The starting design was a 71-residue helical minibinder with this sequence: DEEEMDEDQKELQKRINKLVSKAVKILKGVGDVTKEDVLKVLAALTDKSEKSVEKLVQVLFPTIKALLAKQ

Its target was an ASCH/PUA domain-containing protein from Bacillales: MSNQKHELKILPEYFQAVWDRTKTFEIRKNDRSFSVGDTLVLKEWTASEGYTGSAIVLNVTYLFDDLAFLKEGYVILGLSDYISREGLGDEN

Co-folded model of the target and the binder:
């Protein structure tokens, strides 16, 4: 069982959807050897301002890589419900 | 520095989002939507067999279910 940790930038629109539980997947280039059980730290980020300080921590629950639907080298990562708010910019 | 924006990732995200949106519209008002309901809709939308889309259903079902609950 894998438990690697990956920090990923995520745009505010998608960040909010993951937070609202209306988006339970992420499409990524598999350049980091993602595996089921890995931890993702989704760090909200914008091109204009950089990291906002908000983040969501969750696990990869499923890895989908079927070329009938994707391009080689890309995966859809199924996401767990969030498990913690680690590294959020609310450190007071 | 910032990594180059991945155009293939954006295109795939757009394609999958459109598929999800179409499925949600078809299933709107069905009541308690099951994985089998989603399977049939995704198979029809992609013009593929139910077997071919089973894994796609696994990854997309929670999103589709959540979006239907918000209507």
């Amino acid at each position: 069982m894998s438990n690697q940790k990956h920090e990923l930038k995520i745009l505010p629109e998608y960040f909010q959807a993951v937070w609202d539980r209306t988006k339970t997947f992420e499409i990524r280039k598999n350049d980091r050897s993602f595996s089921v059980g890995d931890t993702l730290v989704l760090k909200e980020w914008t091109a204009s301002e950089g990291y906002t300080g908000s983040a969501i921590v969750l696990n990869v629950t499923y890895l989908f890589d079927d070329l009938a639907f994707l391009k080689e080298g890309y995966v859809i990562l199924g996401l767990s419900d969030y498990i913690s708010r680690e590294g959020l910019g609310d450190e007071n | 520095d910032e990594e180059e924006m991945d155009e293939d990732q954006k295109e795939l995200q757009k394609r999958i989002n459109k598929l999800v949106s179409k499925a949600v519209k078809i299933l709107k008002g069905v009541g308690d939507v099951t994985k089998e309901d989603v399977l049939k809709v995704l198979a029809a939308l992609t013009d593929k067999s139910e077997k071919s889309v089973e894994k796609l259903v696994q990854v997309l079902f929670p999103t589709i279910k959540a979006l239907l609950a918000k209507q």

All structures and binding outcomes here were computed, not measured.

The binder rested mainly on helices 1 and 3. In helix 1, L12 and I16 covered a hydrophobic patch formed by target F25, I27, L70, Y74 and I76. Nearby, binder D6 hydrogen-bonded to target Y74, and binder D8 paired with target K71. In helix 3, L56, V59 and L60 lay across the target's aromatic F25, Y62, F64 and F69, while binder T63 hydrogen-bonded to target T24. Each step substituted binder residues in the parent, the best design so far.

## Step 1: L12W/Q13L

L12W/Q13L brought a large decline in predicted affinity. In the parent, binder L12 nestled among target I27, L70 and Y74, and binder Q13 lay against target Y14 and I27. The variant could not be placed reliably on the target. Tryptophan may have been too bulky for the leucine's site, but neither substitution was isolated.

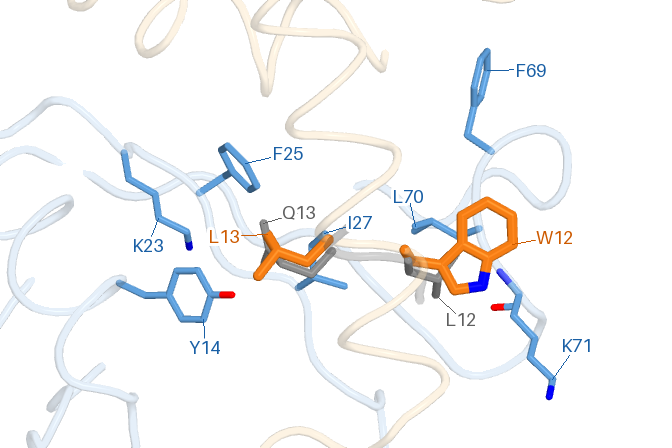
L12W/Q13L near target Y14, I27 and L70, with old side chains gray, new ones orange and target residues blue. Each close-up shows one of several predicted models, with close polar atoms joined by dashes; the description keeps to bonds found in a majority of the models.

## Step 2: Q13E

According to the prediction, Q13E left the binder about as good at holding the target, and it was not kept. The glutamate preserved this helix 1 position's packing against target Y14 and I27 and added a salt bridge to target K23. The cost of drawing charges out of water may have offset that pairing.

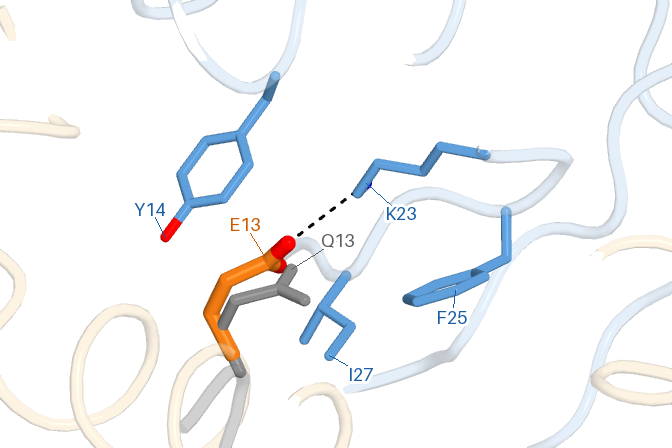
Q13E beside target Y14, K23 and I27.

## Step 3: K55Q/T63V

K55Q/T63V likely made a much looser binder than the parent. In helix 3, V63 retained the backbone hydrogen bond to target T24 but lost those made by the threonine hydroxyl. Binder Q55 stayed on target F64 and left Y62. Since valine closely matches threonine in shape, the missing hydroxyl was a plausible cause, though K55Q may have contributed.

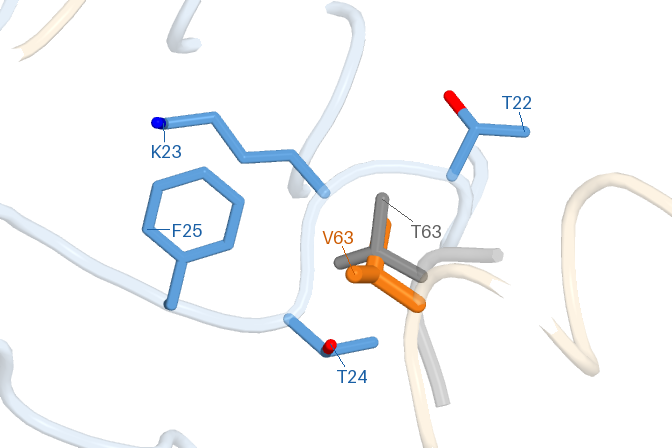
T63V beside target T24 and F25.

## Step 4: E2N/Q58E

E2N/Q58E was predicted to be roughly affinity-neutral, so the parent stayed. Binder E2, in the N-terminal loop, had only grazed target W45 and A47, and asparagine found no lasting partner. In helix 3, E58 leaned on target Y62 as the similarly shaped glutamine had.

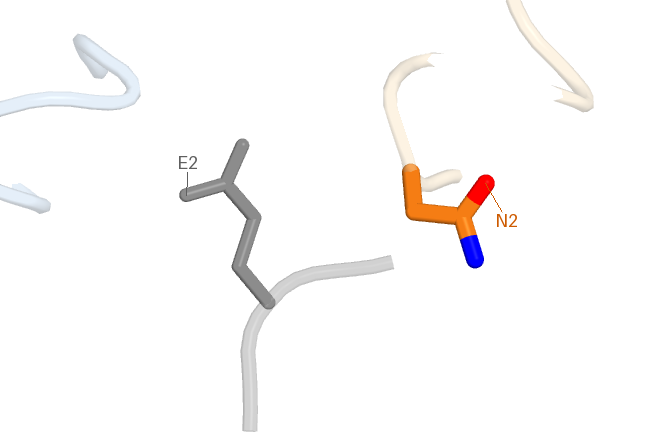
E2N, with the old binder overlaid on the new pose.

## Step 5: D6S/L56E

With D6S/L56E, binding was expected to be severely compromised. Binder S6 kept the hydrogen bond to target Y74 but no longer packed against it. In helix 3, E56 left target F64 for target L67 and the A68 backbone, while binder K48 and V53 lost target F69. Putting a charge where leucine had bridged aromatic rings probably hurt, although the substitutions were not separated.

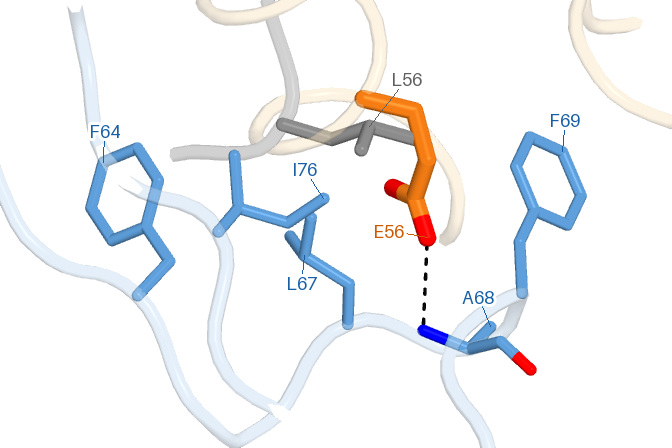
L56E among target F64, L67, A68 and F69.

## Step 6: K10E

K10E produced tighter predicted binding and was carried forward. The helix 1 lysine had no stable partner, whereas glutamate packed against target Y14 and hydrogen-bonded to it. A carboxylate is a good acceptor for a tyrosine hydroxyl, and this gain apparently outweighed the lost hydrogen bond from binder Q9 to the target I27 backbone.

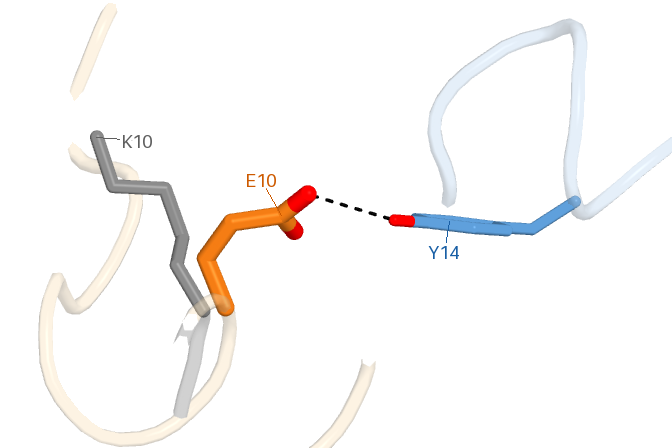
K10E beside target Y14.

## Step 7: L60F

L60F showed a steep decline from the new parent in computed affinity. The helix 3 leucine had rested on target F25. Phenylalanine also reached target I76, but binder I16 and V59 both lost that residue. The larger ring seemed to crowd out neighbours that already fitted well.

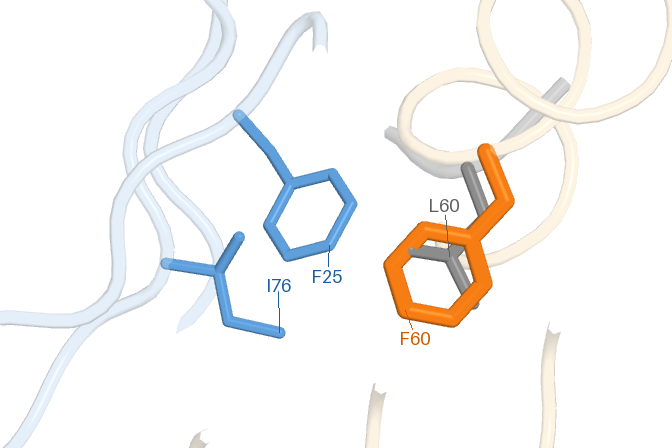
L60F beside target F25 and I76.

## Step 8: N17F/A66W

In the prediction, N17F/A66W made the binder far worse at holding the target. Both original residues had scarcely reached it. Now F17 in helix 1 packed against target F25, while W66 in helix 3 lay on target R21 and T22 and hydrogen-bonded to the target D20 backbone. These added contacts did not explain the decline.

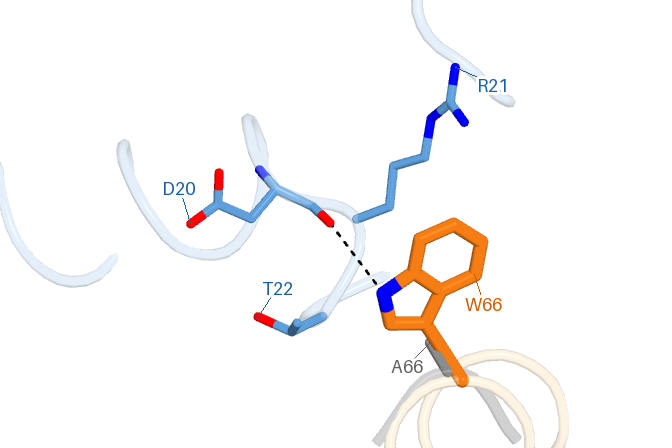
A66W near target D20, R21 and T22.

## Step 9: E4L/S52W

E4L/S52W gave a much looser binder in the model. Binder L4 had no persistent contact. In helix 3, W52 replaced a marginal serine, packing against target F64, D66 and F69 and hydrogen-bonding to that aspartate. However, binder E10 lost target Y14, and binder K48 lost target F69. Accommodating the indole may have shifted the binder, though its effect was not isolated.

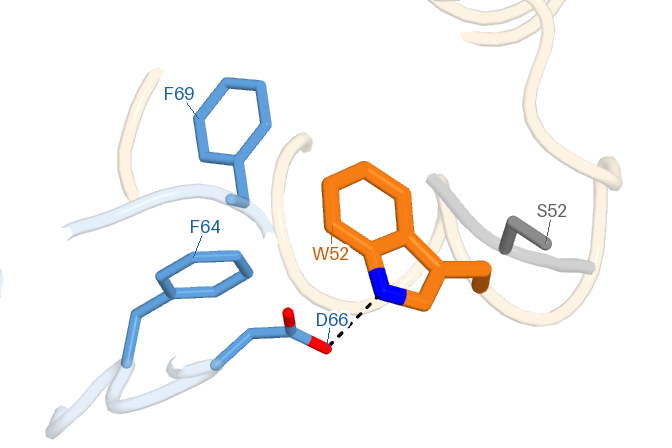
S52W against target F64, D66 and F69.

## Step 10: K55R/V59T

K55R/V59T was computed to be affinity-reducing. In helix 3, R55 stayed on target F64 and gained a salt bridge to target D65. Binder T59 kept target Y62 and I76 but lost F64, and binder I16 lost target I76. Threonine swaps a valine methyl for a hydroxyl, probably a poor match for this hydrophobic patch.

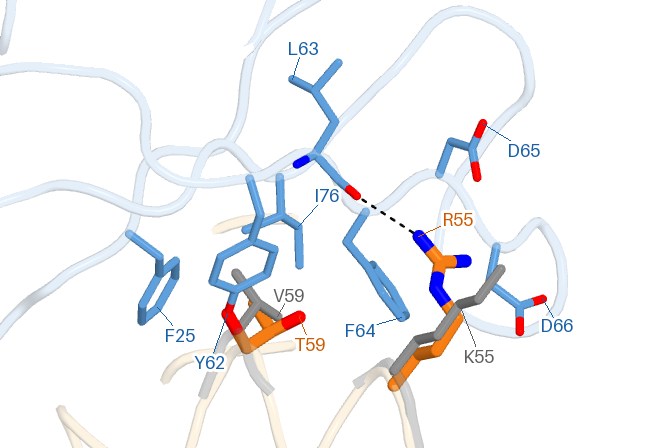
K55R/V59T near target Y62, F64, D65 and I76.

## Step 11: E4V

With E4V, binding was expected to be essentially untouched, and the parent was retained. Valine gave up the loop glutamate's faint contact with target W45, while the binder E3 backbone gained a hydrogen bond to target K9. This tolerance of a hydrophobic residue hinted that S52W had been the greater problem in step 9.

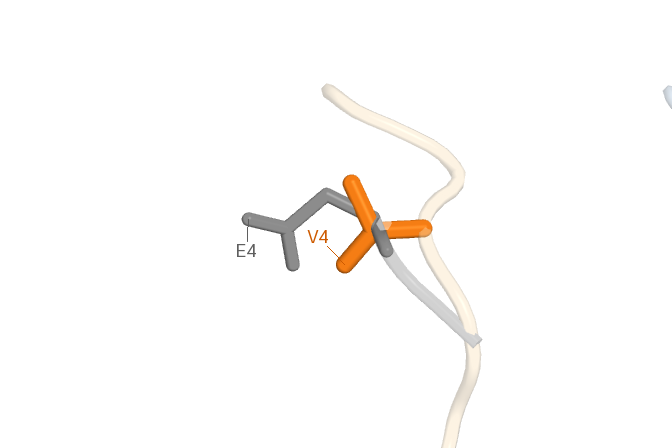
Close-up of E4V on the binder.

## Step 12: E4L/V59M

E4L/V59M produced far weaker modelled binding. Binder L4 this time packed against target K9 and W45. In helix 3, M59 kept target Y62 and I76 but traded target F64 for G78. Both replacements of V59 had thus lost F64, suggesting that a compact, nonpolar branch fitted best. E4L was never tested alone, however, and could have shared the blame.

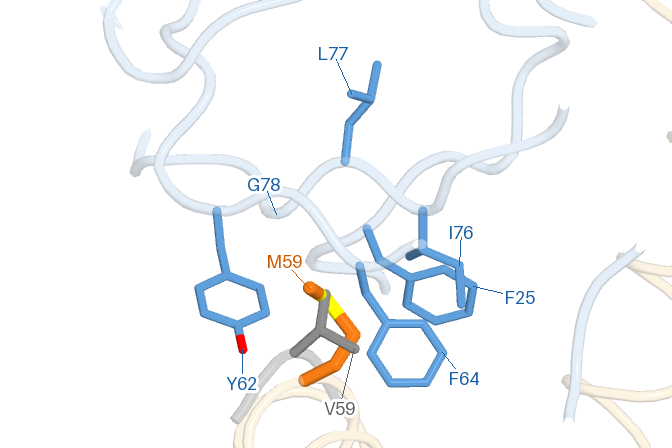
V59M among target Y62, F64, I76 and G78.

## Step 13: K55R

K55R showed no clear departure from the parent in predicted affinity and was not adopted. Arginine lay against target F64 as lysine had, this time without a salt bridge. The result pointed to V59T as the likely source of the decline in step 10.

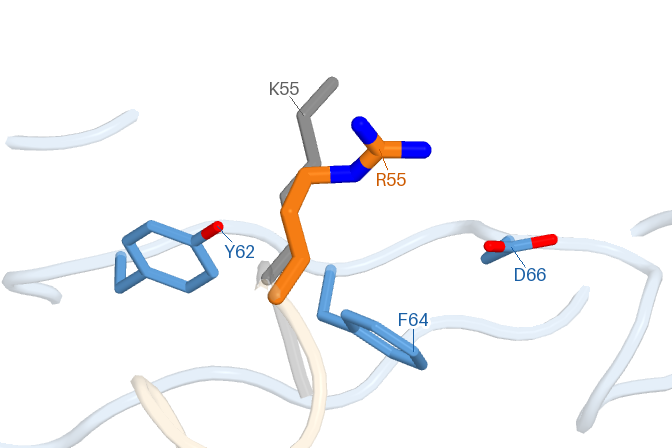
K55R near target Y62, F64 and D66.

## Step 14: E4A/N17Q

According to the prediction, E4A/N17Q made the binder better at holding the target, and both substitutions joined K10E in the parent. Binder A4 settled against target K9 and W45, and binder E3 gained a salt bridge to target R32. In helix 1, Q17 only brushed target F25, and Q13 lost target I27. The small alanine may have let the N-terminal loop sit closer, but the gain could be assigned only to the pair.

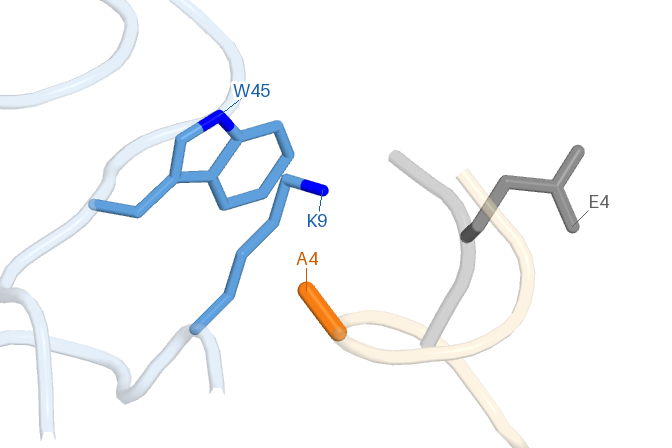
E4A beside target K9 and W45, with the old binder overlaid on the new pose.

## Step 15: L12G

L12G was predicted to make a looser binder than the parent. Glycine removed the side chain that had filled the space among target I27, L70 and Y74, and it may also have destabilized helix 1. New hydrogen bonds from binder Q13 to target E26 and from binder R15 to the target F69 backbone apparently did not compensate.

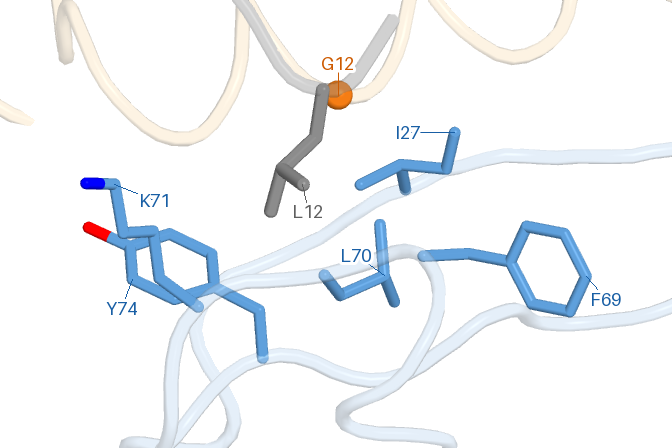
L12G facing target I27, L70 and Y74.

## Step 16: E10I/K55E

E10I/K55E was affinity-reducing in the model and was dropped. Binder I10 lost the hydrogen bond and packing with target Y14, while binder E55 remained on target F64. Binder A4 also came away from target K9 and W45. The loss of Y14 fitted the lesson of step 6, although a new negative charge near target D66 may also have hurt.

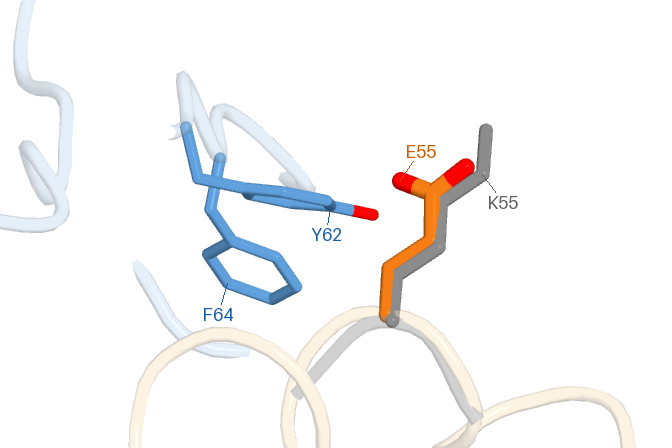
K55E beside target Y62 and F64.

## The final design and what the target favors

The best design was that of step 14, carrying E4A/K10E/N17Q, with a confidently modelled interface and better predicted binding than the start: DEEAMDEDQEELQKRIQKLVSKAVKILKGVGDVTKEDVLKVLAALTDKSEKSVEKLVQVLFPTIKALLAKQ

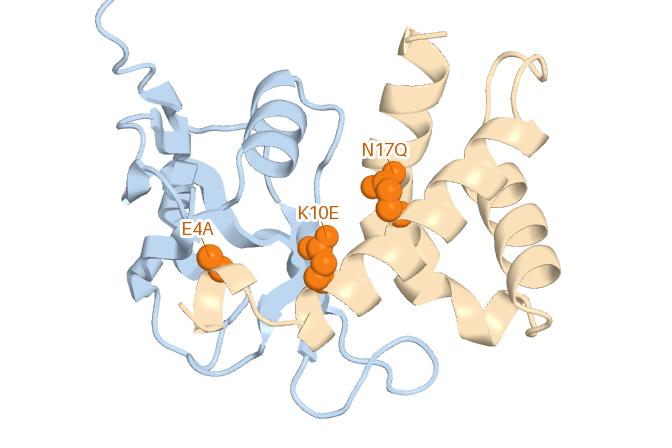
The final complex, with the target pale blue, the binder pale orange and the E4A/K10E/N17Q side chains as orange spheres.

The predictions favored an aliphatic core of binder L12, I16, L56, V59 and L60 over the target's hydrophobic face. Around it, they favored well-placed polar groups: a carboxylate at binder position 10 for target Y14, and probably the binder T63 hydroxyl for target T24. In the best design, binder D6 and D8 still held target Y74 and K71. Binder D1 paired with target K9, and binder E3 with target K9, R28 and R32, while the small binder A4 rested on target W45.

Modest polar changes were tolerated at binder positions 2, 13, 55 and 58, but an extra salt bridge did not guarantee a predicted gain. The predictions disfavored hollowing out or enlarging the core and, less directly, making it polar. They also went against every design that added an aromatic side chain, at position 12, 17, 52, 60 or 66, although only L60F was tested alone.